Designing an antibody Fv against a U-box domain-containing protein

The target is a U-box domain-containing protein from Pentapetalae, possibly a single domain of it, with the sequence: MSELIFCLLAQLCSCADGRAQFLAHSGGMAVVSKRILRVSAVVDDRAVHIFGLIAKFSATKEVLHEMLKVGAVSKLCMVLQADCAKYLKDKVREMLRMHASAWNNSPCIQVYLLTRYPMLQF

The starting Fv, its heavy and light chains each numbered sequentially, is: VH: EVQLLESGGDLIQPGGSLRLSCAASGVAVDDDDMSWVRQAPGKGLEWVSIISSGGSTYYADSVKGRFTISRDNSKNTLYLQMHSLRAEDTAVYYCARERGLQSLDVWGKGTTVTVSS VL: DIVMTQSPSFLSASVGDRVTITCRASQGISLYFAWYQQKPGKAPKLLIQAVSRLQSGVPSRFSGSGSGTEFTLTISSLQPEDFATYYCQQALGFLYTFGQGTKVEIK

All structures and binding outcomes described here are computed predictions, not measurements.

The first trial makes the replacement E98F in heavy CDR-H3, and the design ranks far lower than the start. Heavy Glu98 forms a salt bridge with target Arg97, pairing a negative carboxylate with a positive guanidinium group. With phenylalanine there, no reliable bound arrangement emerges. Loss of the charge pair may be responsible in this setting, although there are no new contacts to inspect. Glu98 stays.

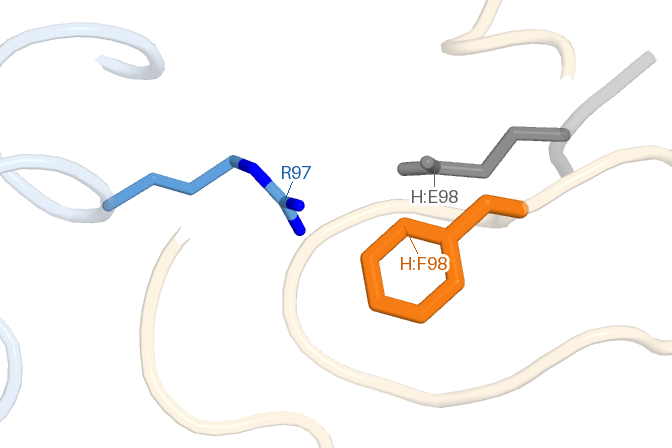
Heavy E98F beside target Arg97, with the old side chain in gray, the new one in orange and target residues in blue. These views use one predicted model apiece and draw its polar contacts as dashes; the discussion ignores those that don't recur across predictions.

In the second trial, Q102V in heavy CDR-H3 is computed to be unfavorable. Heavy Gln102 lies against target Arg97, whereas the shorter, branched valine makes no lasting contact with the target. Nearby, light Leu31 trades target Leu120 and Phe122 for Leu114, and heavy Leu101 and light Tyr32 meet target Leu113. These new contacts apparently do not make up for those lost, and the glutamine is retained.

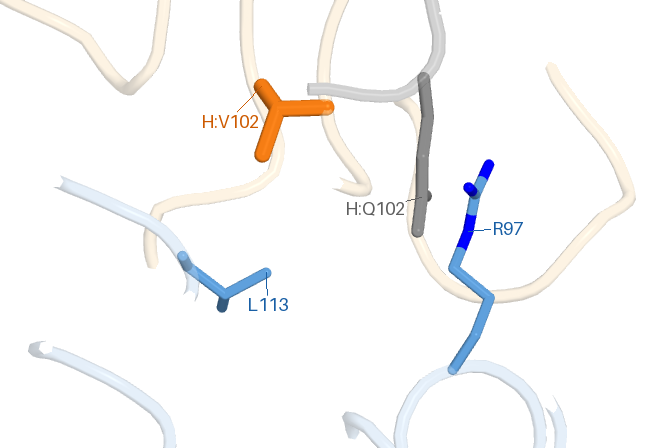
Heavy Q102V with target Arg97 and Leu113.

The third trial, S52H in heavy CDR-H2, ranks far below the starting design. The small hydroxyl of heavy Ser52 hydrogen-bonds to target Glu94, but the histidine variant cannot be placed on the target with confidence. An imidazole ring can also donate a hydrogen bond, so the likelier difficulty is its size or geometry. The replacement is dropped.

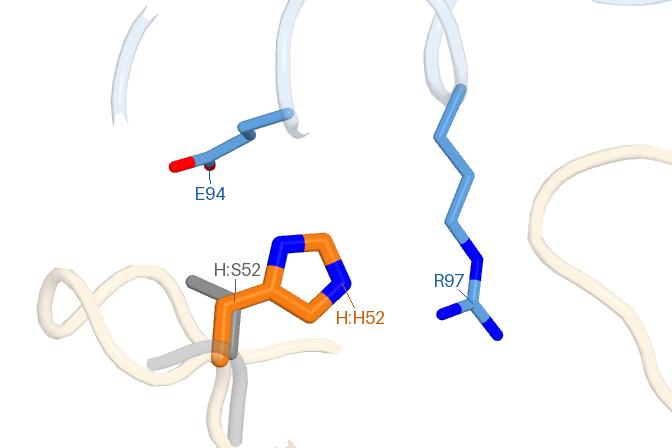
Heavy S52H laid onto the earlier design's pose, with target Glu94 and Arg97.

With S56N, also in heavy CDR-H2, the modelled interface deteriorates. Heavy Ser56 is another hydrogen-bond partner of target Glu94. Asparagine keeps that bond and also rests against the glutamate. Elsewhere, however, heavy Asp30 loses its backbone hydrogen bond to target Lys86, and heavy Leu101 parts from target Leu120. The larger amide may be accommodated at the expense of the wider fit, so Ser56 remains.

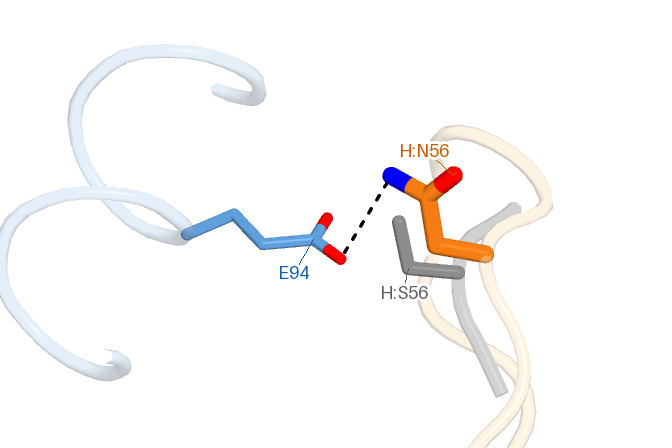
Heavy S56N with target Glu94.

The fifth trial places G54S in the same heavy loop and leaves the ranking essentially unchanged. Heavy Gly54, which has no side chain, only grazes target Asp90 and Glu94. Serine adds a hydrogen bond to Glu94, while the bond between heavy Asp30 and target Lys86 disappears. Gain and loss plausibly cancel, and the start is still the best design so far.

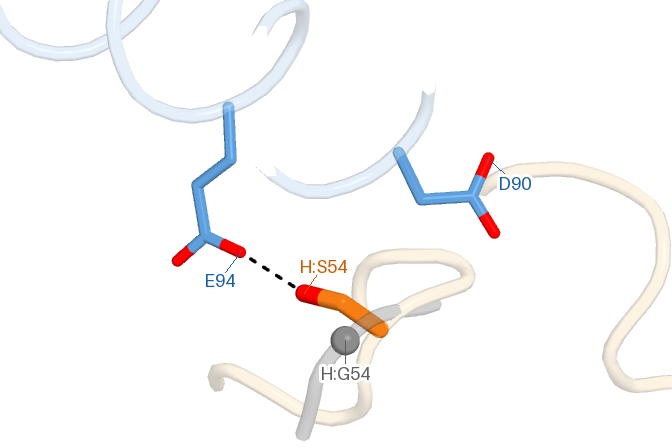
Heavy G54S with target Asp90 and Glu94.

Next comes Y96F in light CDR-L3, which is computed to be favorable. Light Tyr96 both hydrogen-bonds to target Arg97 and lies against it. Phenylalanine lacks the hydroxyl, so it gives up the bond and keeps the ring contact. The contacts alone do not explain the gain. A partly buried hydroxyl must shed water, and this one may not repay that cost. Light Y96F is carried forward in the best design so far.

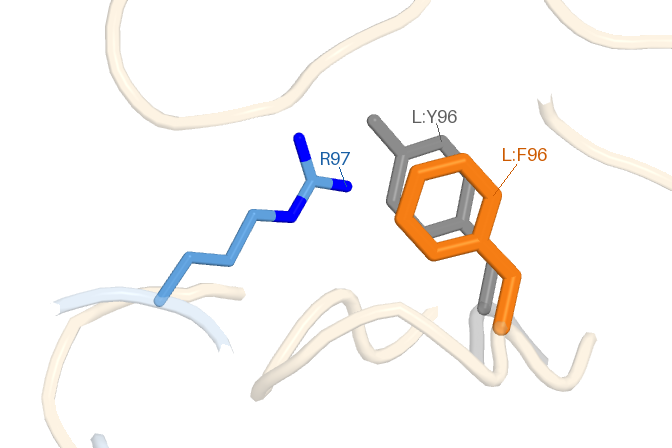
Light Y96F with target Arg97.

On this background, the seventh trial makes G54L in heavy CDR-H2, and the modelled interface improves. Where glycine just brushes target Asp90, leucine nestles against target Tyr87, Asp90, Lys91 and Glu94. Even charged residues offer carbon stems to a nonpolar neighbor, and leucine probably fills space that glycine and serine leave open. Heavy Leu101 also gains a backbone hydrogen bond to target Tyr117, and light Leu31 and Tyr32 reach target Leu113. The design ranks higher despite losing the hydrogen bonds from heavy Asp30 to target Lys86 and from heavy Tyr58 to target Glu94, along with the contact of heavy Leu101 with target Leu120. Heavy G54L joins light Y96F.

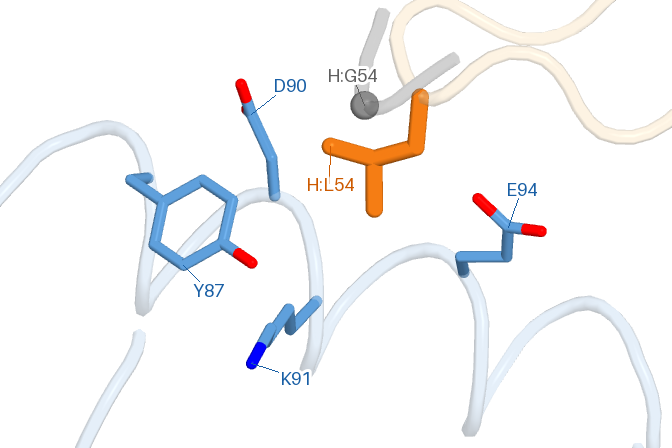
Heavy G54L with target Tyr87, Asp90, Lys91 and Glu94.

The eighth trial returns to E98F in heavy CDR-H3, which now ranks higher than the best design so far. The salt bridge to target Arg97 gives way to an aromatic ring lying against the arginine, a pairing that can provide cation–π attraction, and the Fv shifts on the target. Heavy Asp30 recovers its bond to target Lys86, heavy Arg99 meets target Tyr117, and heavy Leu101 moves from Tyr117 to target Arg93. Heavy Gln102 leaves Arg97.

This variant differs from that of the first trial only by light Y96F + heavy G54L. One or both presumably let the Fv settle into a position that suits the ring, though the trials do not separate their roles. The value of a replacement can thus depend on the rest of the binder. Heavy E98F is adopted.

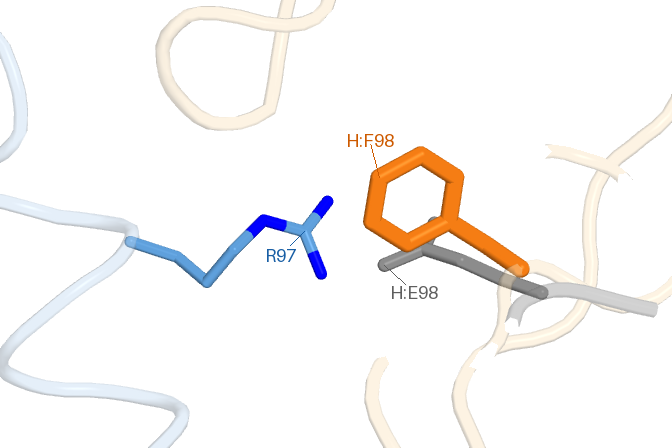
Heavy E98F with target Arg97, the old binder laid onto the new pose.

In the ninth trial, G100N in heavy CDR-H3 is computed to be unfavorable. Heavy Gly100 sits at the edge of contact with target Arg93, Arg97, Tyr112 and Tyr117. Asparagine reaches target Arg116, and light Tyr32 picks up target Ile109, but heavy Arg99 loses target Tyr117. The loop may need the compactness or backbone freedom of glycine, which is kept.

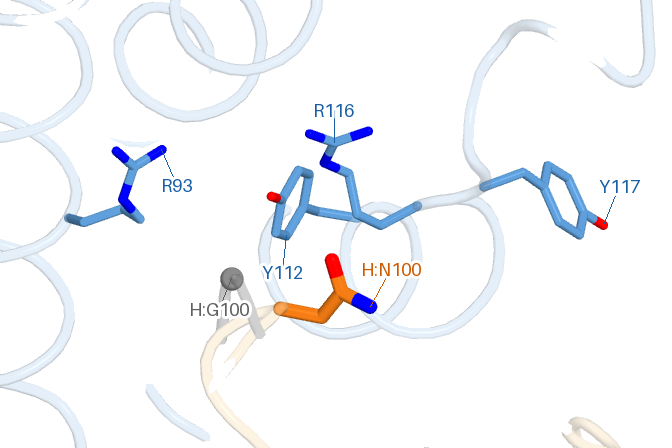
Heavy G100N with target Arg93, Tyr112, Arg116 and Tyr117.

The modelled interface deteriorates sharply with L31N in light CDR-L1. Light Leu31 lies against target Gln110, Leu113 and Leu114, a largely nonpolar stretch of helix. Asparagine hydrogen-bonds to Gln110 but abandons the leucines. Although light Tyr32 gains target Ala100, light Ala50 loses target Leu113, and light Arg53 loses its hydrogen bonds to the target backbone at Leu113 and Arg116. The hydrophobic contact seems to hold neighboring interactions in place, and Leu31 stays.

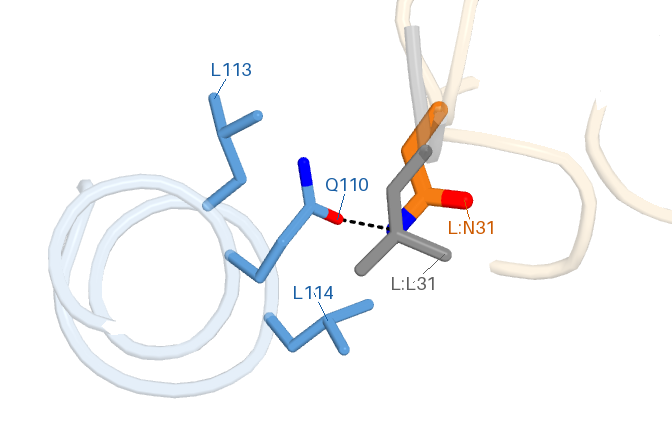
Light L31N with target Gln110, Leu113 and Leu114.

One position earlier in the light chain, S30H ranks much lower than the best design so far. Light Ser30 sits against target Asn104 and hydrogen-bonds to its backbone and to target Gln110. Histidine still touches and bonds to Asn104, but the backbone bond and the link to Gln110 are gone. Light Tyr32 moves from target Asn104 to Ala100, and light Arg53 exchanges its backbone partners, target Leu113 and Arg116, for Thr115. The ring is probably too bulky to reproduce the close fit of serine, and it is not kept.

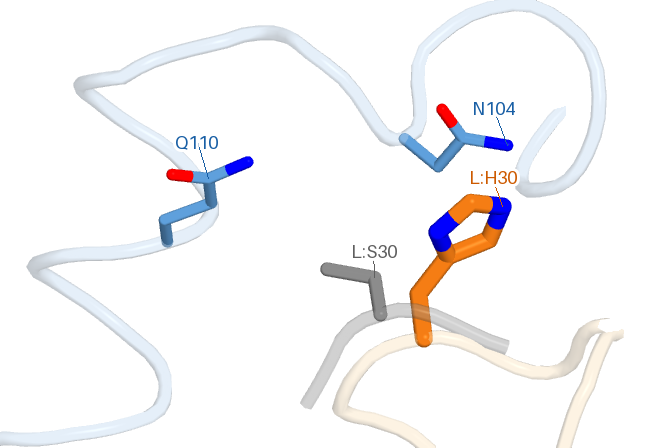
Light S30H with target Asn104 and Gln110.

The twelfth trial, F98Y in heavy CDR-H3, is computed to be strongly unfavorable. Both rings rest against target Arg97, and the contacts offer no explanation for so large a difference. The added hydroxyl may be crowded or lack a partner in the shifted complex. Heavy Phe98 remains.

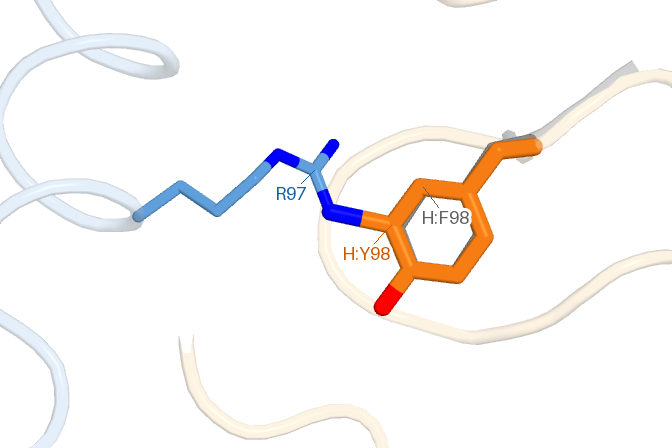
Heavy F98Y with target Arg97.

With L54H in light CDR-L2, the design ranks about level with the best design so far. Leucine and histidine alike only skim target Met119, which suggests that this position is too peripheral for its chemistry to matter much. Light Phe96 regains a contact with target Arg97 that has lapsed since its introduction, with no evident benefit. The replacement is not carried forward.

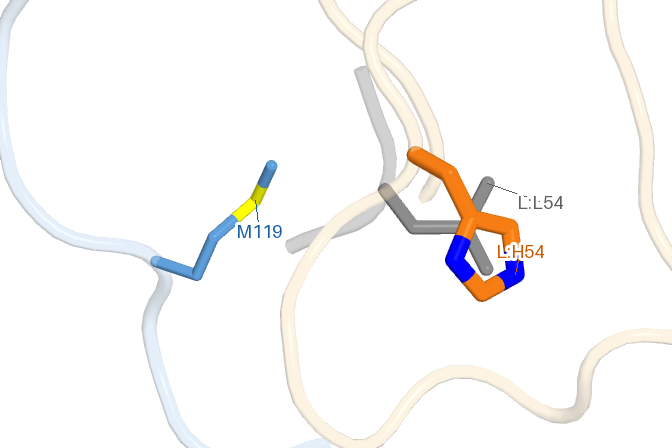
Light L54H with target Met119.

The fourteenth trial makes F94W in light CDR-L3, and the modelled interface deteriorates. Tryptophan covers target Glu94 and Arg97 just as phenylalanine does, so its larger ring finds no new partner. Light Tyr32 gains target Ala100, while light Arg53 loses its bond to the backbone of target Arg116. The extra bulk may nudge the light chain out of position, and Phe94 is retained.

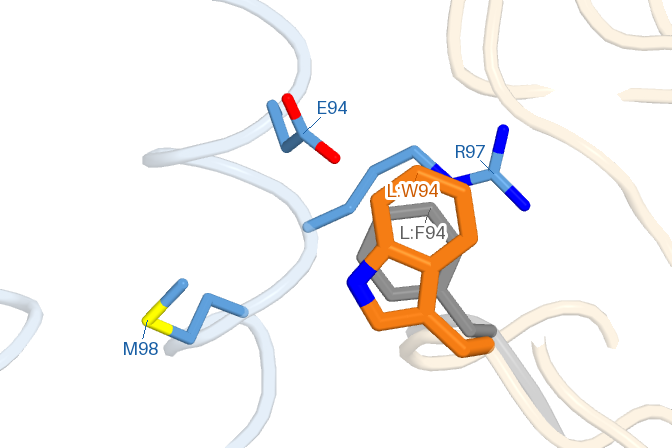
Light F94W with target Glu94, Arg97 and Met98.

The fifteenth trial, G100E in heavy CDR-H3, ranks lower. In place of the marginal contacts of glycine, glutamate forms a salt bridge with target Arg93, hydrogen-bonds to target Tyr112 and leans on target Tyr117. Light Leu92 also gains target Asn104, while light Arg53 loses its bond to the backbone of target Arg116. Attractive local contacts are therefore no guarantee of a higher ranking. As with asparagine, adding a side chain here may strain the loop or displace its neighbors, and Gly100 stays.

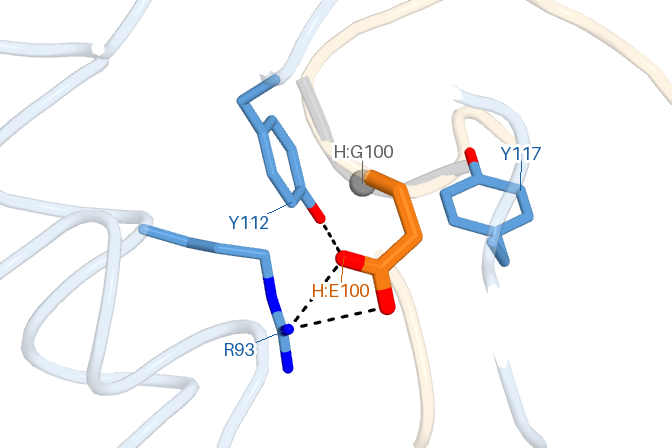
Heavy G100E with target Arg93, Tyr112 and Tyr117.

The best design overall carries light Y96F + heavy G54L + heavy E98F. It ranks far higher than the start, and its interface is predicted with confidence. Its sequence is: VH: EVQLLESGGDLIQPGGSLRLSCAASGVAVDDDDMSWVRQAPGKGLEWVSIISSLGSTYYADSVKGRFTISRDNSKNTLYLQMHSLRAEDTAVYYCARFRGLQSLDVWGKGTTVTVSS VL: DIVMTQSPSFLSASVGDRVTITCRASQGISLYFAWYQQKPGKAPKLLIQAVSRLQSGVPSRFSGSGSGTEFTLTISSLQPEDFATYYCQQALGFLFTFGQGTKVEIK

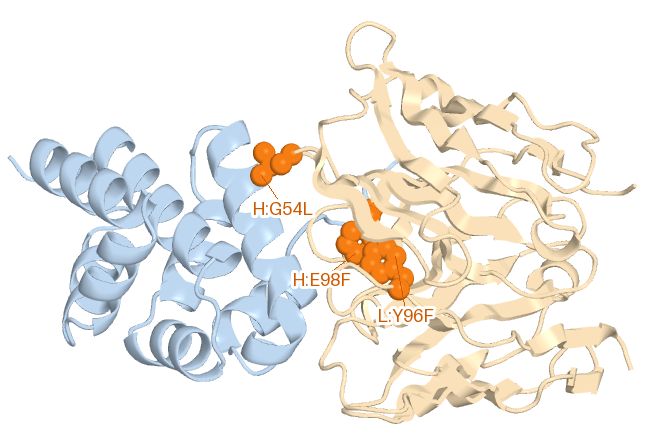
The whole final complex, with the target in pale blue, the binder in pale orange and the side chains that differ from the start as orange spheres.

The predictions favor a binder that surrounds target Arg97, with a salt bridge from heavy Asp33, a backbone hydrogen bond from light Gly93, and nonpolar contact from heavy Phe98, heavy Leu101 and light Phe94. Phenylalanine is preferred to tyrosine at heavy 98 and light 96, and to tryptophan at light 94, although heavy Phe98 is favorable only with the earlier replacements present. Target Asp90 and Glu94 suit the small hydroxyls of heavy Ser52, Ser53 and Ser56, with leucine at heavy 54 filling the space toward target Tyr87 and Lys91.

Around target Leu113 and Leu114, the predictions favor hydrophobic leucine at light 31, with light Arg53 and heavy Gln102 bonding to the target backbone and a small serine at light 30 linking target Asn104 and Gln110. They disfavor enlarging heavy Ser52, heavy Ser56 or light Ser30, shortening heavy Gln102 to valine, making light 31 polar, and putting asparagine or glutamate in place of heavy Gly100, even when the new side chain makes contacts of its own.